# Variants of an antibody Fv against acylphosphatase

Target, acylphosphatase: MDDSQESNQQIEATVYGLVQGVGFRATTLDQARALGITGWVRNLPDSTVRVLAQGSAKDLESLIAFLHQGPVGARVDRVAVEWTSIDQKYDTFTIGYRP

Starting Fv, with heavy (HC) and light (LC) chains each numbered sequentially: VH: QVQLQESGPGLVKPSETLSLTCTVSGGSISRGSYFWGWIRQPPGKGLEWIGSILYAGTTFYNPSLKSRVTISVDTSKNQFSLKMNSMTAADTAVYYCARLPGYIIVRPNKRDSDDLGYWGQGTLVTVSS VL: QSALTQPPSVSGAPGQRVAISCTGSSANNLAGRIVHWYQQLPRTAPKLLIYGNDIRQSGVPDRFSGSQSGTSASLVITGLQPEDEADYFCQSLEGSSLVFVFGTGTKVTVL

Backbone model:
């Protein structure tokens, strides 16, 4: 099975740094849609950005690279990434509103 | 348990291309956030990261070397490779391959898959006419 | 852009404590960054010692500890032993890119 074409992979990522209030969620949304990635991105109360993303391994690696770069104005200090099991499939990529 | 071994020529002429291969054994190049990297160390000097590659082929390069470096991965052979063009005497160094720590949160129950920082033994590459 | 700065050497007698600092430039300091530490015994490959600032790699004795505070990171060796004589390198990422940057290296001498 070709890993680059297997579209049922999932990551959960947390982005640390000066990453809120700099357009991070909006640019993550744009990147995810361009890659055909589904899931969501949210700001967390601890000033981090959290991402759940589903797609091919290759597309998820592209998203991981973007998360390390971030938008202009961000300072990304660390990205914590875990490859996780899919419990719920997402049809789109959305920005989460705060709980 | 995971072992990395560099292979390739130990002598390269000026202006020619270095080609090295890292073979991974005791484990596999698989899905994950491990960075499969190339690092060099000139004799008696410090470590310089050359570049890294992820499982599905995404590459990252040292900006000062990027114009002449290509890293590739072949998961079917459990190998990843370095090509460096336009070699000069300043490129003489021990070249290492390694599985470098990424930004992965270590899961409590994945002890063997969570071990990081495996390095090959290194191979000296001399650039000489 | 530039290598992380470490003292060129530190020394201590057996049983003593030594500390190795790791600092970035004023423009590219380590605030909020993750730092890893490597040990390189003479004529051998580097070995990952500490990752994620303070997490010891499997098999590393607890006399090795790492920390990150403000704009710098530190590796501390307590109960110094003759086999600890080696070069030690810190490593982090530069800026918001995936550019790996190593420190200049510190030789630890056991007296």
């Amino acid at each position: 099975m070709d890993d680059s074409q297997e579209s049922n992979q999932q990551i959960e990522a947390t982005v640390y740094g000066l990453v809120q209030g700099v357009g991070f969620r909006a640019t993550t949304l744009d990147q995810a849609r361009a890659l055909g990635i589904t899931g969501w991105v949210r700001n967390l109360p601890d000033s981090t950005v959290r991402v759940l993303a589903q797609g091919s391994a290759k597309d998820l690696e592209s998203l991981i690279a973007f998360l390390h770069q971030g938008p202009v104005g961000a300072r990304v200090d660390r990205v914590a990434v875990e490859w996780t099991s899919i419990d719920q499939k997402y049809d789109t990529f959305t920005i989460g509103y705060r709980p | 348990q995971v072992q990395l071994q560099e292979s390739g020529p130990g002598l390269v002429k000026p202006s020619e291309t270095l080609s090295l291969t890292c073979t991974v054994s005791g484990g596999s190049i698989s899905r994950g956030s491990y960075f499969w990297g190339w690092i060099r160390q000139p004799p008696g000097k410090g470590l310089e990261w050359i570049g890294s590659i992820l499982y599905a082929g995404t590459t990252f390069y040292n900006p000062s070397l990027k114009s002449r470096v290509t890293i590739s991965v072949d998961t079917s052979k459990n190998q990843f490779s370095l090509k460096m063009n336009s070699m000069t005497a300043a490129d003489t160094a021990v070249y290492y391959c390694a599985r470098l720590p990424g930004y992965i949160i270590v899961r409590p129950n994945k002890r063997d898959s969570d071990d990081l920082g495996y390095w090959g033994q290194g191979t000296l590459v001399t650039v000489s006419s | 852009q530039s290598a992380l700065t470490q003292p060129p050497s530190v020394s201590g007698a057996p049983g003593q404590r030594v500390a190795i600092s790791c600092t970035g430039s004023s423009a590219n300091n380590l605030a909020g960054r993750i730092v890893h530490w490597y040990q390189q015994l003479p004529r051998t490959a580097p070995k990952l010692l500490i990752y994620g600032n303070d997490i010891r790699q499997s098999g590393v004795p607890d006399r090795f500890s790492g920390s990150q505070s403000g704009t710098s990171a530190s590796l501390v060796i307590t109960g110094l032993q003759p086999e600890d004589e080696a070069d030690y390198f810190c490593q982090s990422l530069e800026g918001s890119s995936l550019v790996f940057v190593f420190g200049t290296g510190t030789k630890v001498t056991v007296l």

All structures and binding effects here are computed, and only experiments could confirm them.

## The HC loops and CDR-L1

The first variant is HC Arg31Ser/Leu54Phe/Ala56Ser. Arg31 hydrogen-bonds to target Gln9, Leu54 rests on target Glu61, and Ala56 fits against target Ala57, Lys58 and Glu61. The result is a predicted loss, so the starting design remains the incumbent. The variant cannot be placed reliably on the target, and no single change can be blamed.

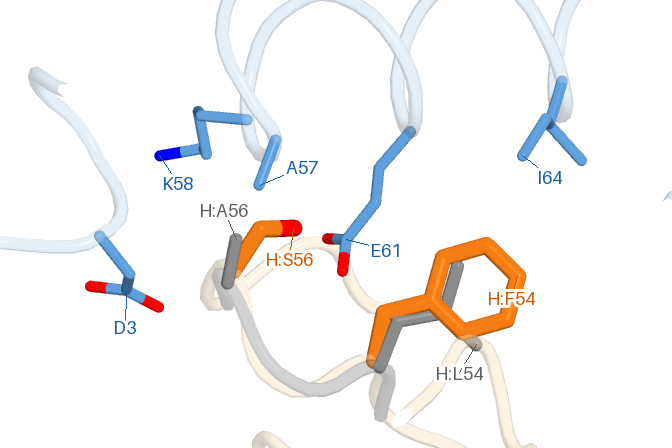
HC Ala56Ser and Leu54Phe overlaid on the incumbent's pose near target Ala57, Lys58 and Glu61, with old side chains gray, new ones orange and target residues blue. Each close-up shows one of several predicted models, with close polar atoms joined by dashes; the description keeps to bonds found in a majority of the models.

HC Tyr103Trp enlarges a ring that lies against target His68, at a residue whose backbone pairs with target Val81. Predicted binding is about the same, and Tyr stays. Trp still meets His68, but the backbone bond is absent and the larger ring finds no new partner.

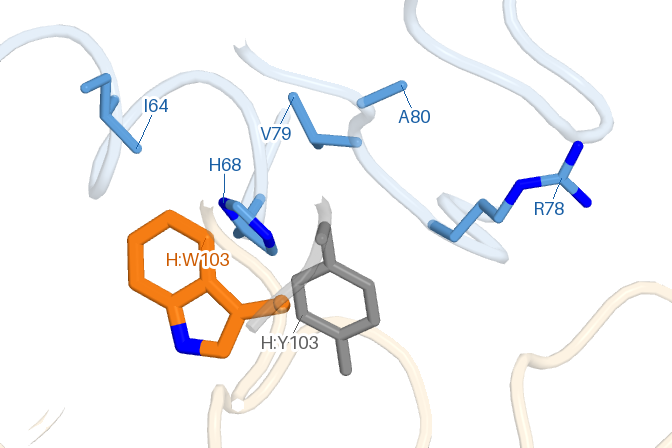
HC Tyr103Trp beside target Ile64, His68 and Ala80.

LC Ile34Leu moves the branch point of a side chain touching target Arg78. A predicted gain makes this the incumbent. Leu touches the same arginine, so the contacts do not explain the gain, though its shape may better suit the aliphatic part of Arg78.

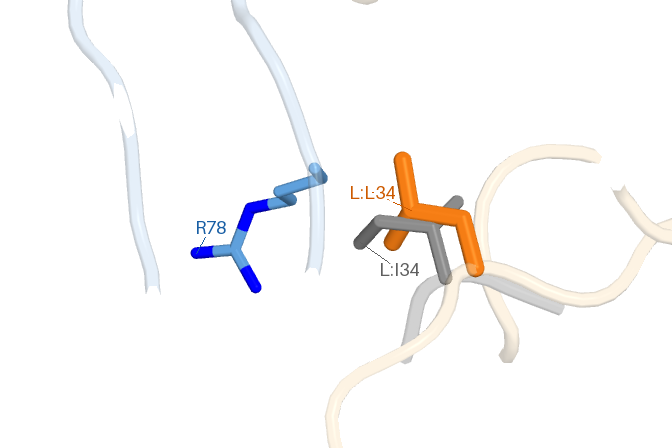
LC Ile34Leu beside target Arg78.

HC Arg107Gly removes the side chain that forms a salt bridge with target Glu82. The prediction hardly moves, and Arg is retained. Gly makes no lasting contact, which suggests that the bridge is worth little, as is common when water competes for both charges.

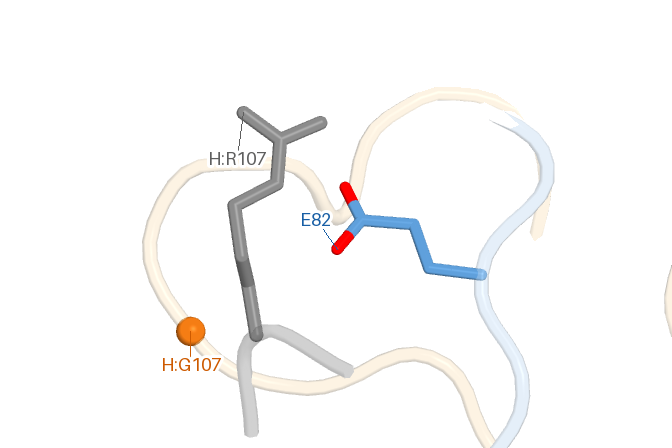
HC Arg107Gly beside target Glu82.

Next, HC Ile104Val is paired with LC Gly32Asp. Ile104 contacts target Ala80 and pairs backbones with Val81, while Gly32 grazes target Asp77 and Arg78. The pair brings a large predicted loss and is dropped. No dependable pose emerges. Repulsion between the new carboxylate and Asp77 is a possible cause, as is reduced packing at Ala80.

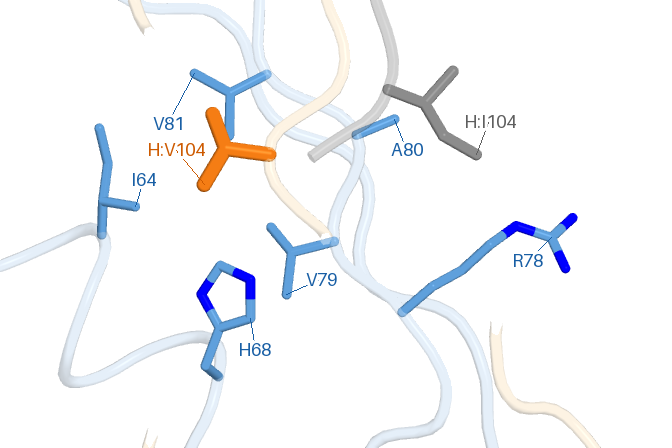
HC Ile104Val overlaid on the incumbent's pose near target Val79, Ala80 and Val81.

## CDR-L3 and CDR-H2

In LC Gly95Ala/Ser96Gln, the original glycine has no stable partner, and the serine touches target Gln69 and pairs with its backbone. Both changes are carried forward on a predicted gain. Ala95 now lies against target Val76 and Asp77. Gln96 hydrogen-bonds to the target backbone at Gln69 and Ala74 and runs along Arg75 and Val76. Elsewhere, the LC Gly32 backbone gains a bond to target Arg78, while HC Phe60 leaves target Ala65. The added methyl and the longer polar side chain probably reach unused surface, but their shares cannot be separated.

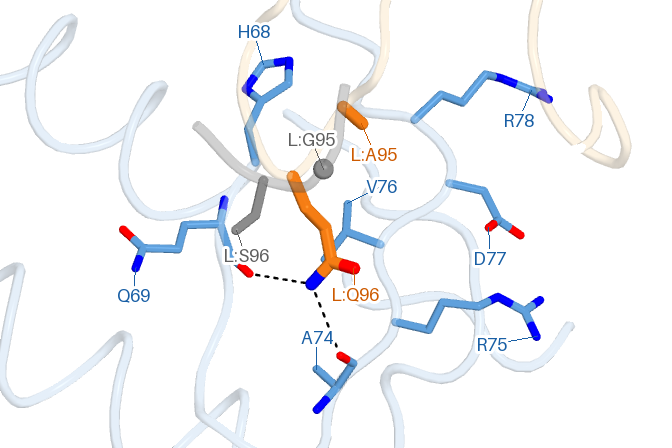
LC Gly95Ala/Ser96Gln among target Gln69, Ala74, Arg75, Val76 and Asp77.

HC Thr58Asn comes with LC Leu34Asp. Thr58 sits against target Glu61, bonding to it through both side chain and backbone, and Leu34 covers target Arg78. The predicted loss is large, and neither change is kept. With no trustworthy pose, the cause is uncertain. Asn may miss the threonine's bonding geometry, and Asp, although opposite in charge to Arg78, gives up a nonpolar contact.

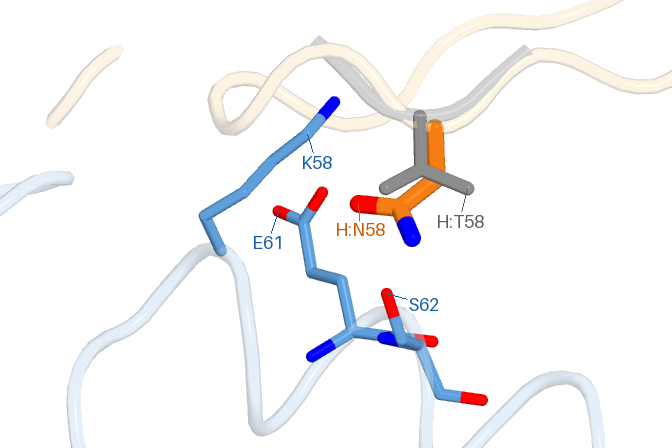
HC Thr58Asn overlaid on the incumbent's pose near target Lys58, Glu61 and Ser62.

HC Ala56Thr alters the residue nestled against target Ala57, Lys58 and Glu61, with its backbone bonded to Glu61. This change alone causes a large predicted loss, so Ala stays. The variant has no well-defined placement. A beta-branched side chain is probably too bulky this close to the target helix.

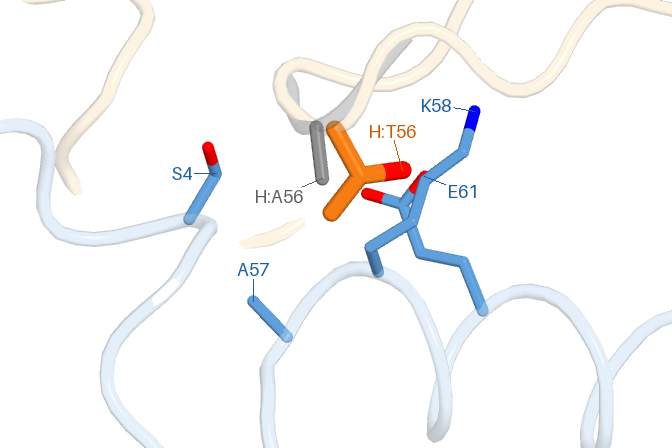
HC Ala56Thr overlaid on the incumbent's pose near target Ala57, Lys58 and Glu61.

The next variant combines HC Arg111Lys with LC Leu98Ile. Arg111 has no persistent target contact, whereas Leu98 touches target Ala65 and His68. A predicted gain carries both into the incumbent. Lys111 also lacks a partner, and Ile98 keeps only His68. HC Phe60 returns to target Ala65, LC Arg33 meets target Asp77 and LC Gln96 meets target Gln69, while LC Ala95 loses target Val76. The benefit may come from neighbouring residues settling differently.

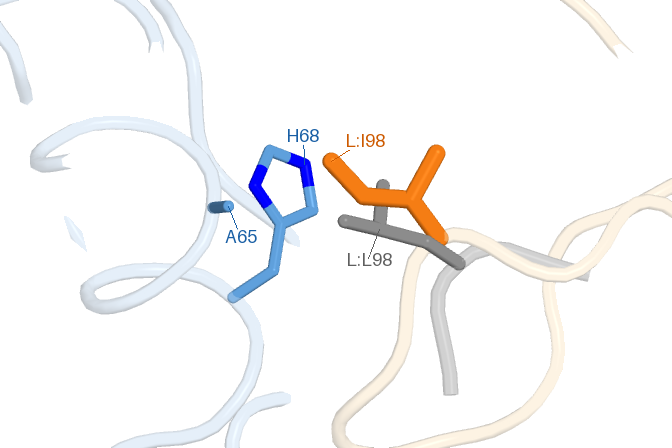
LC Leu98Ile beside target Ala65 and His68.

## The aromatic residues of CDR-H3 and CDR-H2

HC Tyr103Trp/Leu116Phe revisits position 103, where Tyr now contacts target Ile64, His68 and Val81. Leu116 has no regular target partner. The outcome is a predicted gain, and both changes stay. Trp adds target Ala80 to those contacts, spanning helix and strand, while Phe116 remains unengaged. HC Ile105 reaches target Val81 and LC Ala95 gains packing against target Val76 and Asp77, although LC Gln96 loses its packing with target Gln69 and a backbone bond to Val76. Since Trp alone was neutral earlier, the gain may depend on Phe116 or on the changes adopted in between.

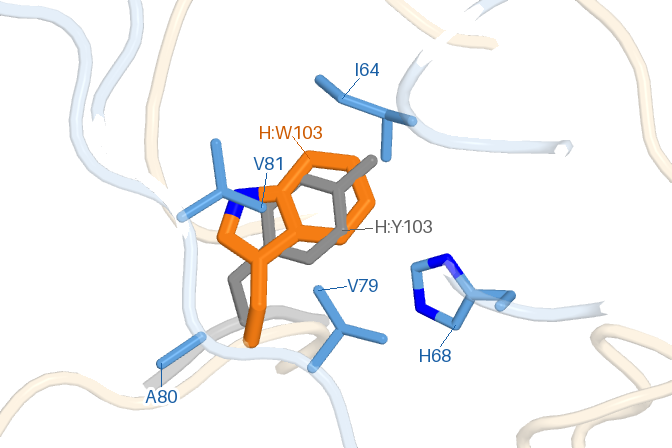
HC Tyr103Trp among target Ile64, His68, Ala80 and Val81.

HC Tyr55Phe removes the hydroxyl from a residue that touches target Ser4 and Ala57 and bonds through its backbone to target Glu61. A large predicted loss leaves the incumbent in place. Phe contacts target Ala57 and Trp83, but the Ser4 contact and the Glu61 bond disappear. HC Trp103 also loses target Ala80, while the HC Gly32 backbone gains a bond to Trp83. The ring's move toward Trp83 may pull the loop backbone out of its bonding position.

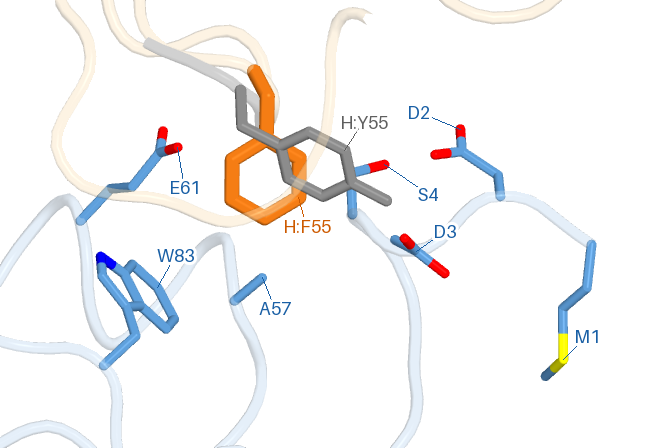
HC Tyr55Phe among target Ser4, Ala57, Glu61 and Trp83.

HC Ser33Gly/Tyr55Phe is then tried with LC Ser97Thr. Tyr55 starts with the same contacts, Ser33 brushes target Val81, and Ser97 has no stable partner. Together they give a predicted gain and become the incumbent. Phe55 again meets target Ala57 and Trp83, this time keeping the Glu61 bond. Gly33 skims Trp83, and Thr97 makes no lasting contact. The LC Ala95 backbone gains a bond to target His68, while HC Arg31 releases target Gln9 and Trp83 and HC Phe60 leaves target Ala65. One or both companion changes evidently make Phe55 acceptable, perhaps because Gly33 gives the adjacent loop room.

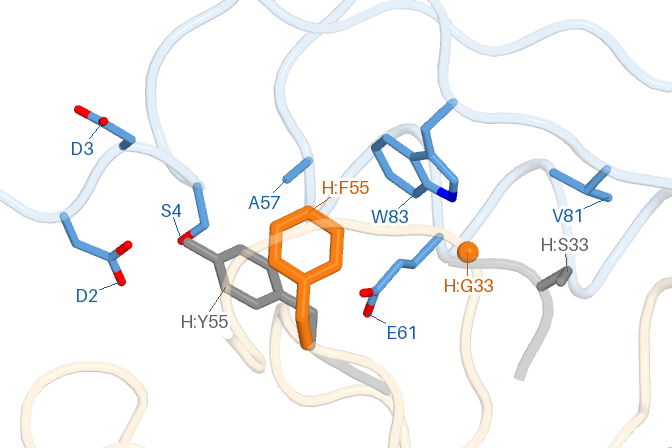
HC Ser33Gly/Tyr55Phe among target Ala57, Glu61, Val81 and Trp83.

## The Glu61 helix and the target strands

HC Ala56Arg with LC Leu93Phe enlarges two residues. Ala56 is tucked against target Ala57, Lys58 and Glu61, and Leu93 only just reaches target His68. The variant is set aside after a large predicted loss. Its pose is unresolved, but crowding at position 56 would fit the earlier Ser and Thr variants. Phe93 may also contribute.

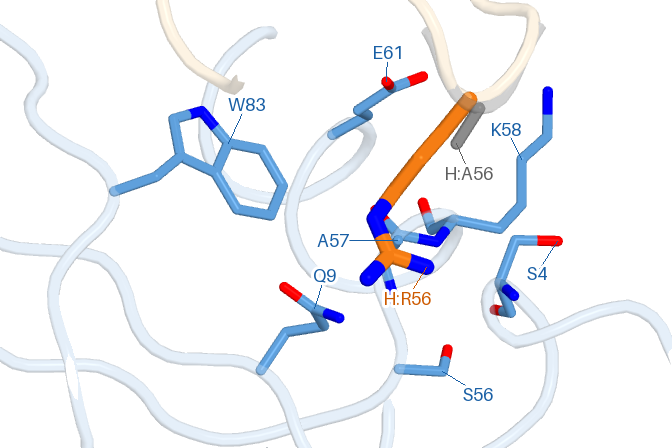
HC Ala56Arg overlaid on the incumbent's pose near target Ala57, Lys58 and Glu61.

HC Phe55Met is combined with LC Gly32Asn. Phe55 rests on target Ala57 and Trp83, and Gly32 lies at the fringe of target Asp77 and Arg78. This is a large predicted loss, and the incumbent stands. In a shifted pose, Met55 keeps its backbone bond and touches target Ser4, Ala57, Lys58 and Glu61, but leaves Trp83. Asn32 meets Asp77. New contacts form, including backbone bonds from CDR-H1, yet HC Ala56 loses its packing with Ala57 and Glu61, and HC Thr58 its bond to Lys58. The additions apparently cannot make up for unseating CDR-H2.

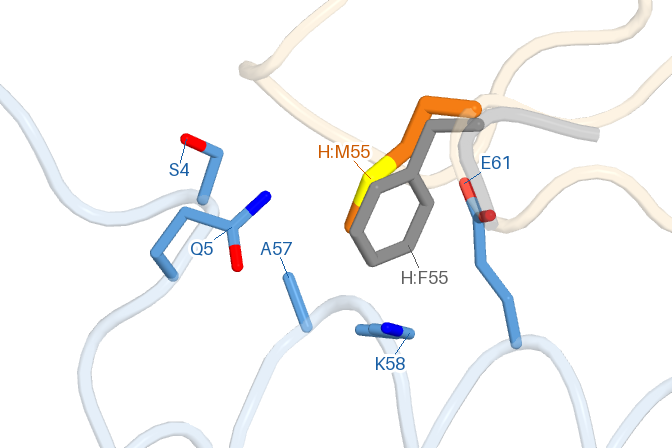
HC Phe55Met near target Ser4, Ala57, Lys58 and Glu61, with the incumbent overlaid on the variant's pose.

HC Gly33Tyr/Ile105Ala adds bulk at one site and removes it at another. Gly33 lightly touches target Trp83, while Ile105 lies across target Ala80, Val81 and Glu82. A predicted loss follows, and both changes are discarded. Tyr33 leans on Trp83 and hydrogen-bonds to target Gln9, but Ala105 reaches only Glu82. HC Trp103 and LC Ala95 lose their bonds to target His68, although HC Phe60 regains target Ala65 and LC Gln96 bonds to target Ala74. The losses along the strand and at His68 probably outweigh what is added.

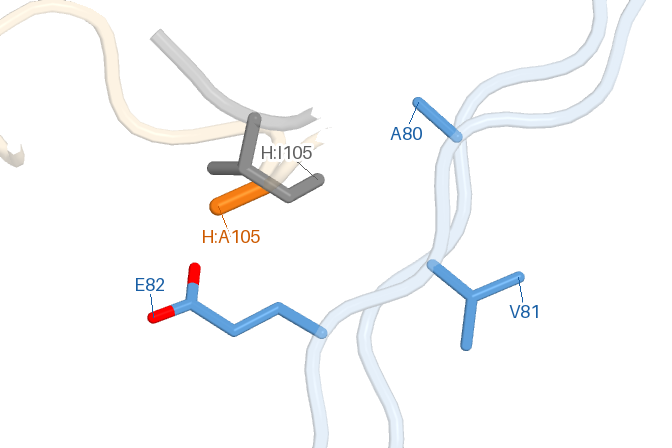
HC Ile105Ala beside target Ala80, Val81 and Glu82.

HC Gly57Glu/Thr58Met accompanies LC Gly32Ser. Gly57 grazes target Lys58 and Glu61, Thr58 hydrogen-bonds to both, and Gly32 has marginal contact with target Asp77 and Arg78. None is adopted, as the predicted loss is large. No reliable pose is available, but Met lacks the threonine's hydroxyl, and Glu57 could repel Glu61 or strain a turn suited to glycine.

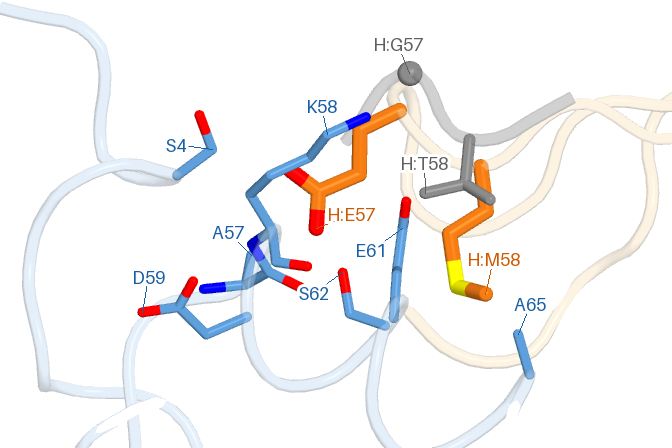
HC Gly57Glu/Thr58Met overlaid on the incumbent's pose near target Lys58, Asp59 and Glu61.

HC Leu54Pro/Arg107His replaces the leucine against target Glu61 and the arginine paired with target Glu82. The variant shows a large predicted loss and is not kept. Its placement is uncertain. Because removing the Arg107 side chain was neutral earlier, the likelier cause is proline distorting the CDR-H2 backbone.

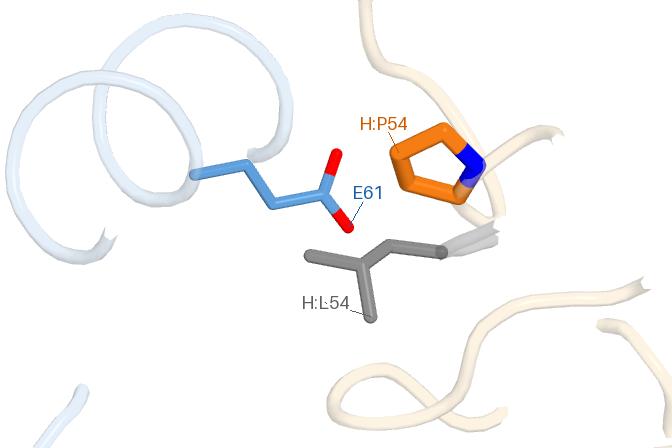
HC Leu54Pro overlaid on the incumbent's pose near target Glu61.

## The whole interface

The best design carries HC Ser33Gly/Tyr55Phe/Tyr103Trp/Arg111Lys/Leu116Phe and LC Ile34Leu/Gly95Ala/Ser96Gln/Ser97Thr/Leu98Ile. It shows a large predicted gain over the start, with a confidently modelled interface.

Final Fv: VH: QVQLQESGPGLVKPSETLSLTCTVSGGSISRGGYFWGWIRQPPGKGLEWIGSILFAGTTFYNPSLKSRVTISVDTSKNQFSLKMNSMTAADTAVYYCARLPGWIIVRPNKKDSDDFGYWGQGTLVTVSS VL: QSALTQPPSVSGAPGQRVAISCTGSSANNLAGRLVHWYQQLPRTAPKLLIYGNDIRQSGVPDRFSGSQSGTSASLVITGLQPEDEADYFCQSLEAQTIVFVFGTGTKVTVL

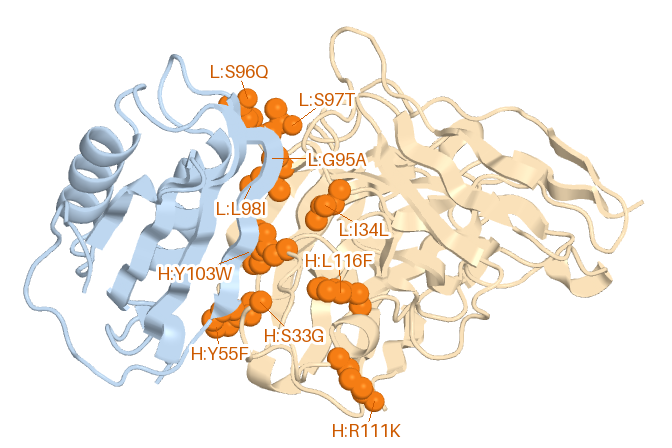
The final complex, with the target pale blue, the binder pale orange and side chains that differ from the start as orange spheres.

The predictions favor a CDR-H2 seated closely on the target helix at Ala57, Lys58 and Glu61, with backbone hydrogen bonds to Glu61. That means keeping HC Leu54, the small Ala56 and Gly57, and the hydroxyl of Thr58. HC position 55 does best with an aromatic ring, with Phe favored only alongside HC Gly33 and LC Thr97.

Across target Ile64, His68, Ala80 and Val81, they favor substantial hydrophobic side chains, as in HC Trp103, Ile104 and Ile105. The salt bridge to target Glu82 appears dispensable. The preferred light chain puts Leu34 on target Arg78 and Ile98 on target His68, with a small Ala95 and a long, polar Gln96 reaching the target's Arg75 to Asp77 strand and nearby backbone.

The predictions argue most directly against extra bulk at HC position 56. Proline or an added acid in CDR-H2, replacement of HC Thr58 or LC Gly32, and Asp at LC position 34 also look best avoided, though each is seen only in combination with other changes.